# Mutating a minibinder against a VLRF1 release factor domain protein

The target is the Actinobacteria/chloroflexi VLRF1 release factor domain-containing protein from Actinomycetota, possibly just one domain of it. All structures and binding outcomes here are computed, and none has been measured.

Target sequence: MARFVGRDNVRKRLAPLEGEPGRTTYAAGKVRIETAGEVIVVRPAFGLAHEAEYESVQLEPLLDALAADHVVAALLVRLGGYAVGVFEGERLVASKVGSRFVKGRHKKGGSSSGRFRRRREEQARALIDEAAEVAVRVLEPWSERVEFTALGGDRAAIDRVLATSPELGRLAEKALPRFFTVRDPRQAVLERLPYDLYAAELSTARR

Starting binder, 68 residues: MSSSSLTKAEIYERAMKFVKAVVDYLRSDDGEESGLSAEDRKELAKELFIIYLELKYAKFDAKREEEQ

The two are predicted to dock like this:
Amino acid sequence: MARFVGRDNVRKRLAPLEGEPGRTTYAAGKVRIETAGEVIVVRPAFGLAHEAEYESVQLEPLLDALAADHVVAALLVRLGGYAVGVFEGERLVASKVGSRFVKGRHKKGGSSSGRFRRRREEQARALIDEAAEVAVRVLEPWSERVEFTALGGDRAAIDRVLATSPELGRLAEKALPRFFTVRDPRQAVLERLPYDLYAAELSTARR
Amino acid sequence: MSSSSLTKAEIYERAMKFVKAVVDYLRSDDGEESGLSAEDRKELAKELFIIYLELKYAKFDAKREEEQ
């Protein structure tokens, strides 16, 4: 069963295995480590280009990939608020957060009238436009250095923001496959995000 | 030996490239030759770009399924 584990915790979990008998296979963005007692698969957050096969536990390529720092743009958008940030490694070096009221939808409690539906869409469009303007402003100085884009929040809102301009569209080309769940995009969420950004996907099975 | 060389992810990749090419055309100076107004080209490009993103996410999902 796969789960996301912080990169320091992956290192600590695997380091005792270095050099033990077994087999290690690097392929397809992941490493498969086979020991007498277990099979471990790790997929680092930002990819793993190394391709090789070893007749023992060989962790160095994995550990190098886990330790590498990257420049990451983060774009977190929900109807109601947004957070934009740039990370150099785990350091938040630029950020802006904002909010706008968007009336909630009462799907179970009744039907929307046309007047409430129109007002809600107007508010949502205003939020999307503001988030896009802020994102362009915060991210533009970093556009040549950003290696990856972390997206989170509400997927429909993110897609609308990214579709607003070519500049943001180019950042979408760098999107990580993982979509980050965020309930309330605030400054504190950005400041905690680096642990999740660098988390590797880890699965284990006993033999 | 296989009659099909395209995986699910490769099909999504081709669809992505096609949609992106239309978006790029609508956003370029050549897009004026479409007969659409500047406003209509902008709105259509936005709608198509959202489709492009949905295809990109579907490609990610297809790649993960292929690893199962």

The binder meets the target mainly through helix 2. Its K46, F49, I50 and L53 lie against a patch formed by target D159, R160, L162, A163, G169 and A172. Binder Y57 touches target R155 and hydrogen-bonds to D159, which also has the like-charged binder E54 nearby. Further along, binder F60 rests on target P177, while binder R64 and E67 form salt bridges with target E201 and R43, respectively. From helix 1, binder R27 reaches target A163 and P166.

Every mutation is in the binder, and each variant is made from and compared with the incumbent, the best design so far.

1. In helix 2, K56 only grazes target A172, E173 and A175, and F60 rests on target P177. What do K56->L and F60->R do to the strength of the complex? Prediction: They strengthen it, and this variant becomes the incumbent. L56 settles against target A172, R60 hydrogen-bonds to the backbone of target A175, and binder E67 gains contact with target A28. Leucine plausibly suits the small nonpolar alanine, and arginine can donate to a backbone carbonyl, but their contributions cannot be separated here.

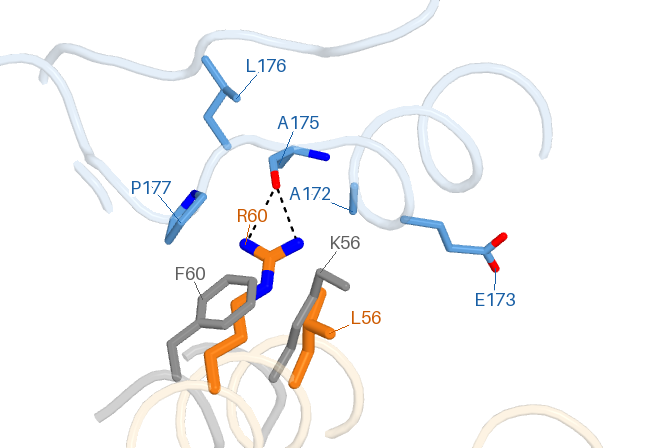
K56->L and F60->R near target A172, E173, A175 and P177, with old side chains gray, new ones orange and target residues blue. Here and below, any dashes link polar atoms that lie close in one sampled model; the text follows the consensus of the predictions, so the two can differ.

2. R27 hydrogen-bonds to the backbone of target A163 and leans on P166. R64, in helix 2, pairs with target E201 while lying against the like-charged target R43. Are R27->P and R64->E expected to enhance or reduce affinity? Prediction: They are expected to reduce it greatly. Neither new residue keeps a lasting hold on the target. Proline may also distort helix 1, though this pair alone cannot show which mutation costs more.

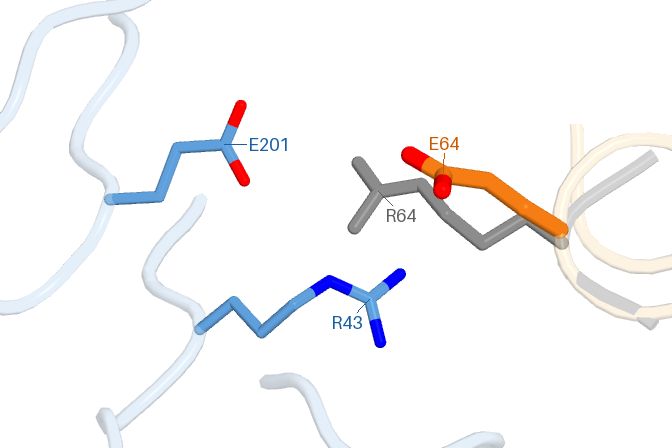
R64->E with target R43 and E201.

3. L56 sits against target A172. Is L56->V a gain or a loss for binding? Prediction: Seemingly a loss, as modelled. V56 makes no consistent contact with the target. Valine is still nonpolar, but it is shorter and less favorable in a helix, so lost reach is a likely cause.

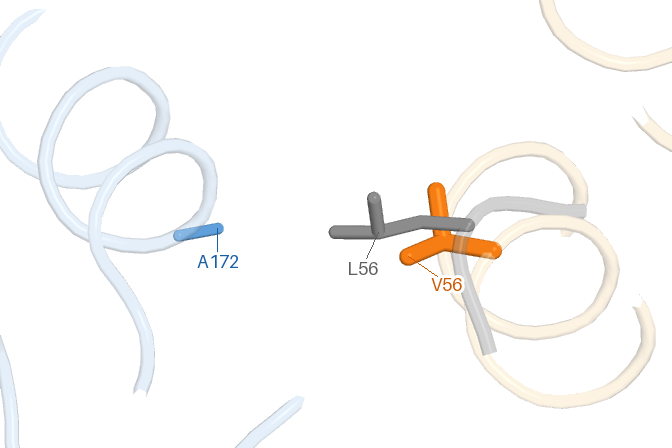
L56->V with target A172.

4. K20, in helix 1, has no regular target partner. L56 touches target A172, and R64 pairs with target E201. E67, at the end of helix 2, touches target A28, makes a backbone hydrogen bond to target K30 and pairs with target R43. How would K20->R, L56->Q, R64->Q and E67->F change engagement with the target? Prediction: They weaken the modelled engagement. R20 gains a salt bridge to target E173, while binder Y52 loses its hydrogen bond to that residue. Q56 only brushes target A172, Q64 disengages, and F67 keeps just target A28. The combined losses apparently outweigh the new charge pair.

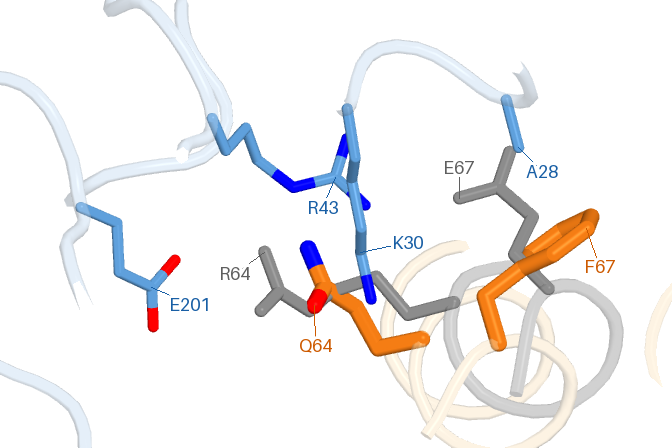
E67->F and R64->Q with target A28, K30, R43 and E201.

5. Y52, in helix 2, hydrogen-bonds to target E173. Is the Y52->K variant predicted to be the better binder? Prediction: No, it is predicted to be far worse. The binder can no longer be placed reliably on the target, so there are no new contacts to explain the result. Lysine looks like a natural partner for glutamate, yet opposite charge alone seems unable to replace tyrosine here.

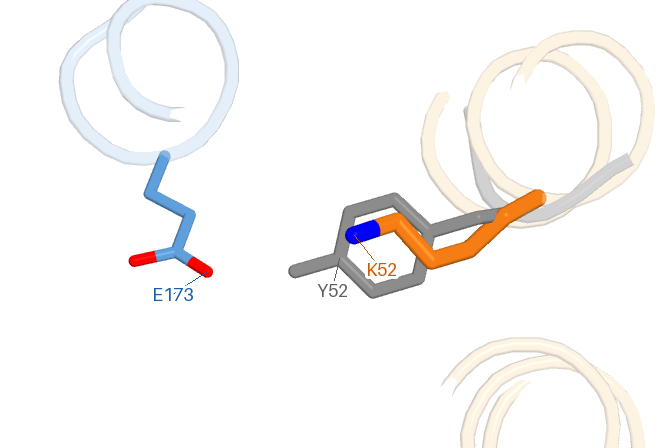
Y52->K with target E173.

6. Y52 reaches target E173 with the hydroxyl on its ring. Is there any binding benefit from Y52->S? Prediction: None, it is a predicted liability. S52 does not engage the target, and binder L56 slips off target A172, although binder K20 picks up a salt bridge to target E173. Serine probably holds its hydroxyl too close to the helix to span the gap.

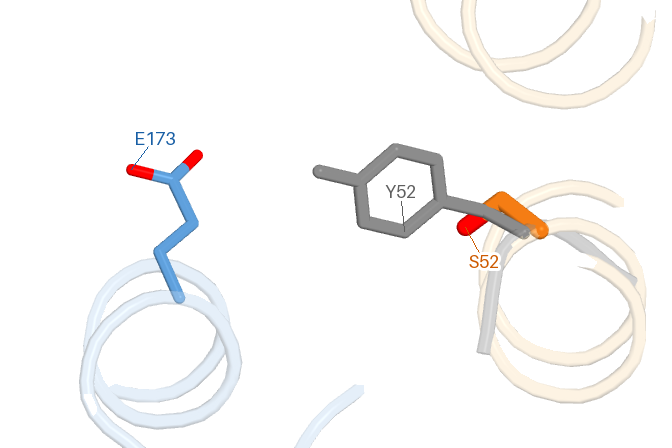
Y52->S with target E173.

7. F49, in helix 2, nestles against target L162, A163 and G169. What does F49->E do to the strength of the complex? Prediction: It sharply lowers the computed strength. The binder adopts a different pose, with E49 against target P177. Burying a carboxylate on a nonpolar patch is costly, which likely explains why the original arrangement is lost.

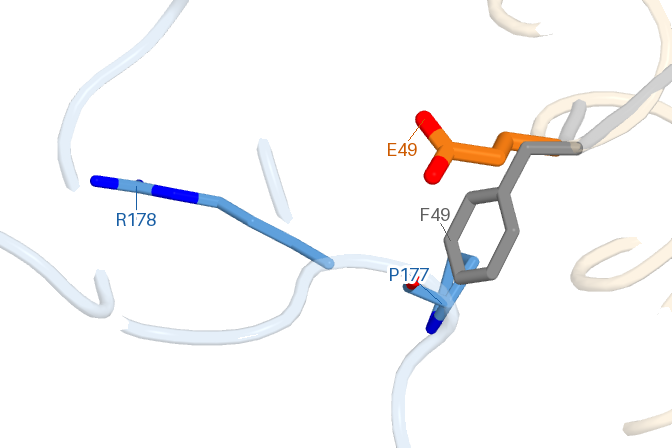
F49->E with target P177 and R178, the old binder laid onto the new pose.

8. The hydroxyl of Y52 bonds to target E173, and phenylalanine is the same ring without it. Is Y52->F expected to enhance or reduce affinity? Prediction: It is expected to reduce it. F52 finds no stable partner, binder L56 loses target A172, and binder E67 loses target A28. Together with the serine and lysine results, this suggests that the position needs both the ring's reach and the hydroxyl, which may also help seat the rest of helix 2.

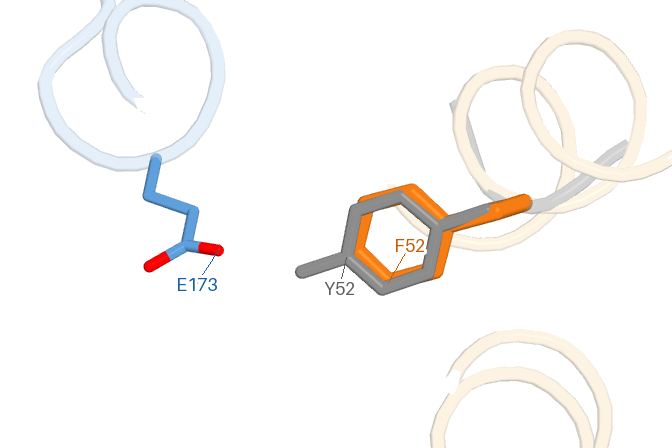
Y52->F with target E173.

9. Y52 hydrogen-bonds to target E173, Y57 to target R155 and D159, and R60 to the backbone of target A175, while R64 pairs with target E201. Are Y52->R, Y57->H, R60->M and R64->E together a gain or a loss for binding? Prediction: Seemingly a large loss, as computed. No trustworthy arrangement of the complex emerges. Removing Y52 is a reasonable suspect given its other replacements, but no mutation is isolated here.

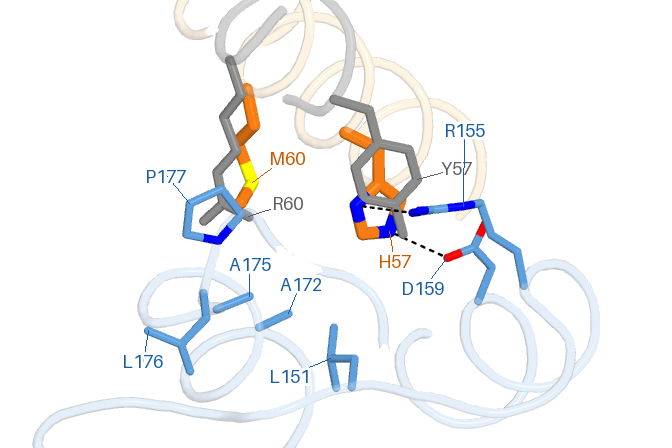
R60->M and Y57->H with target R155, D159, A175 and P177.

10. R60 bonds to the backbone of target A175, and E67 meets target A28, K30 and R43. How would R60->M and E67->S change engagement with the target? Prediction: They leave the modelled engagement about the same, and the incumbent stays. M60 lies against target P177. S67 keeps the backbone bond to target K30 and replaces the salt bridge to target R43 with a hydrogen bond. Binder R27 also loses its bond to target A163. The new contacts may roughly offset those given up.

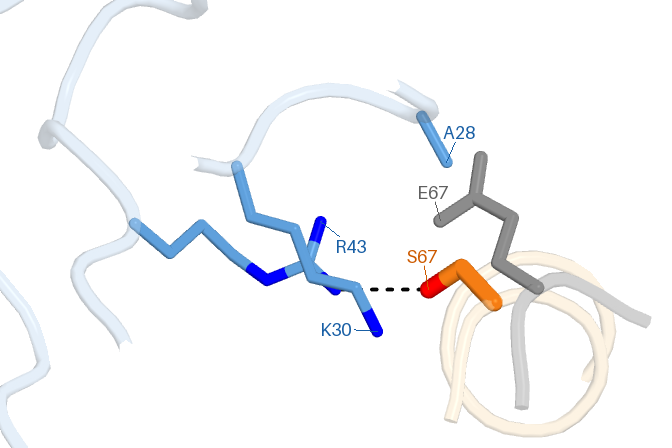
E67->S with target A28, K30 and R43.

11. K46, in helix 2, touches target A163. Is the K46->E variant predicted to be the better binder? Prediction: Yes, it is predicted better and becomes the incumbent. E46 keeps target A163, adds target T164 and forms a salt bridge with target R125. An acid probably suits this spot because it complements that arginine, even though binder K42 now sits near the same positive charge.

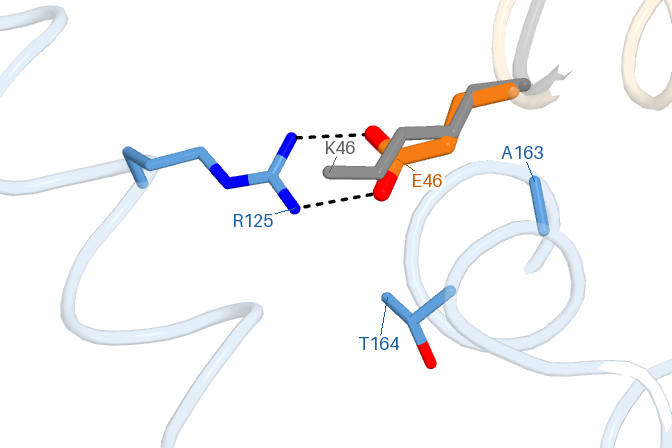
K46->E with target R125, A163 and T164.

12. R64 pairs with target E201 and lies against target R43. Is there any binding benefit from R64->E alone? Prediction: No computed benefit and no harm, so the incumbent stays. E64 makes no persistent contact. Perhaps the arginine's attraction to target E201 is largely cancelled by repulsion from target R43. This points to R27->P as the likelier cause of the drop in variant 2, although the incumbent has since changed.

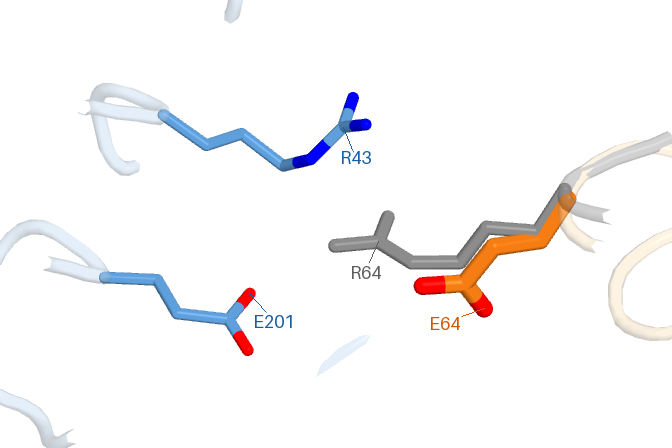
R64->E with target R43 and E201.

13. In this incumbent, E67 touches target A28 and pairs with target R43. What does E67->D do to the strength of the complex? Prediction: Nothing notable is expected, and the mutation is not kept. The shorter D67 retains target A28 but loses the salt bridge, suggesting that this charge pair at the helix end contributes little.

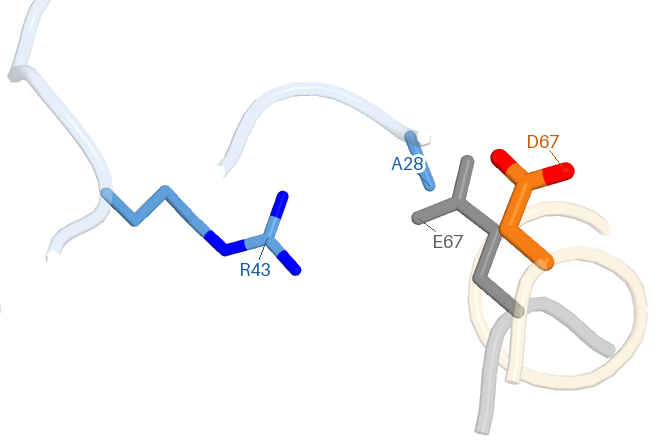
E67->D with target A28 and R43.

14. R27 contacts target A163 and P166, and F49 covers target L162, A163 and G169. Are R27->D and F49->L expected to enhance or reduce affinity? Prediction: They are expected to reduce it greatly. The binder's placement becomes too uncertain to read contacts from. Leucine may cover the patch less well than a flat ring, and aspartate may be too short and polar to rest on target P166. Either or both could be responsible.

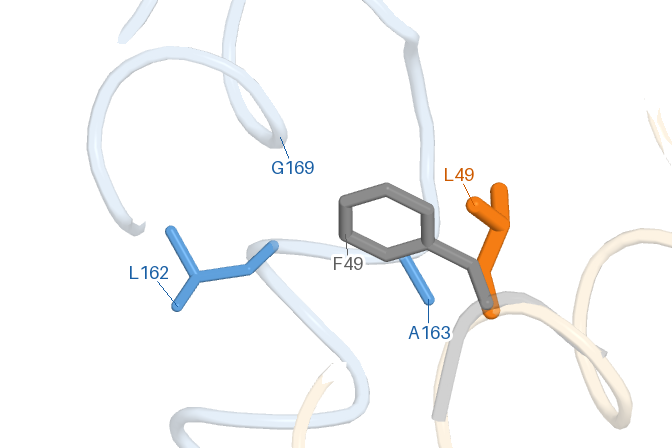
F49->L with target L162, A163 and G169.

15. Binder F18 in helix 1 and S28 in a loop have no regular target partners. R27 contacts target A163 and P166, and Y57 hydrogen-bonds to target R155 and D159. Are F18->P, R27->W, S28->A and Y57->R a gain or a loss for binding? Prediction: Seemingly a gain, as modelled, and all four enter the incumbent. W27 gives up the backbone bond and lies against target S165 and P166. R57 forms a salt bridge with target D159 while still touching the like-charged target R155. Binder P18 and A28 stay off the interface. The broad ring and the new charge pair are plausible contributors, but neither is tested alone, and the contacts do not reveal what the proline does.

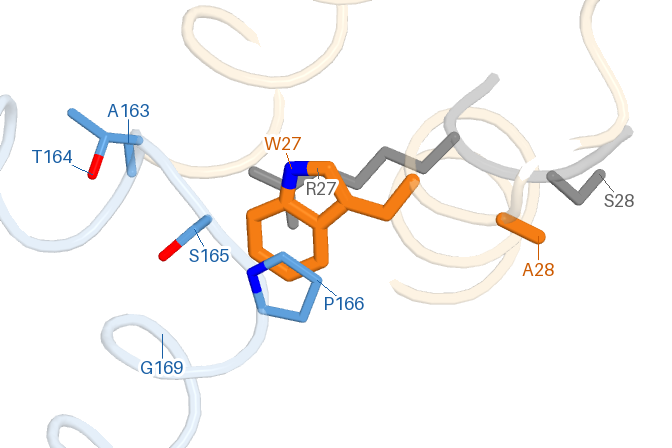
R27->W and S28->A with target A163, T164, S165, P166 and G169.

16. S4, in the N-terminal loop, and R14, in helix 1, make no sustained contact with the target. Is the variant with S4->K and R14->E predicted to be the better binder? Prediction: No, it is predicted comparable, and the incumbent stays. Neither new side chain engages the target, which probably explains why these charge changes matter so little.

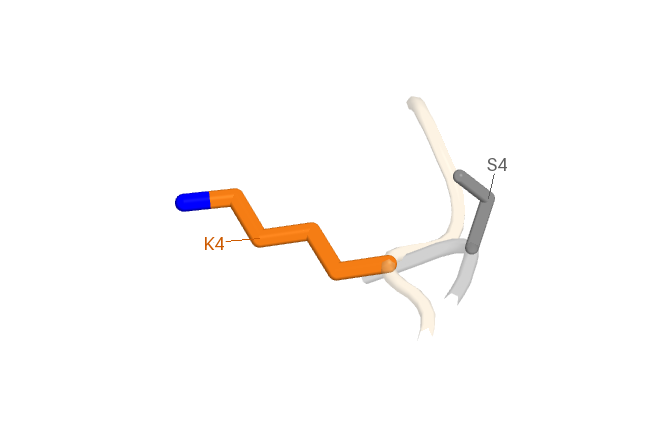
S4->K, with no target residue close enough to be drawn.

The best design overall is variant 15, which carries F18->P, R27->W, S28->A, K46->E, K56->L, Y57->R and F60->R. It is predicted to bind far better than the starting design, and its interface is modelled with confidence.

Final binder: MSSSSLTKAEIYERAMKPVKAVVDYLWADDGEESGLSAEDRKELAEELFIIYLELLRAKRDAKREEEQ

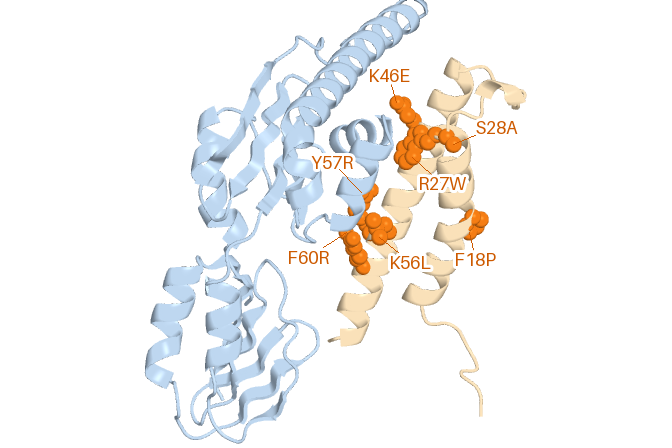
The whole final complex, with the target pale blue, the binder pale orange and the side chains that differ from the start as orange spheres.

The predictions favor a nonpolar center on binder helix 2. F49 covers target L162, A163 and G169, flanked by binder I50 and L53, which are never varied. Around it they favor matched polar groups: an acid at binder position 46 for target R125, and tyrosine at 52 for target E173. The best design also has tryptophan at 27 against target S165 and P166, arginine at 57 for target D159, and arginine at 60, which now bonds to the backbone of target E173. Each of these three arrives with other mutations, so its own worth is uncertain. Leucine is favored over valine at 56, although its contact with target A172 does not persist in the final model.

The predictions argue against an acid at binder position 49 and against lysine, serine or phenylalanine at 52. Proline or aspartate at 27 and leucine at 49 are also suspect, on the evidence of combined mutations only. Binder positions 64 and 67 can each give up a salt bridge with little predicted effect on binding, and positions 4 and 14, off the interface, tolerate the charge changes tried.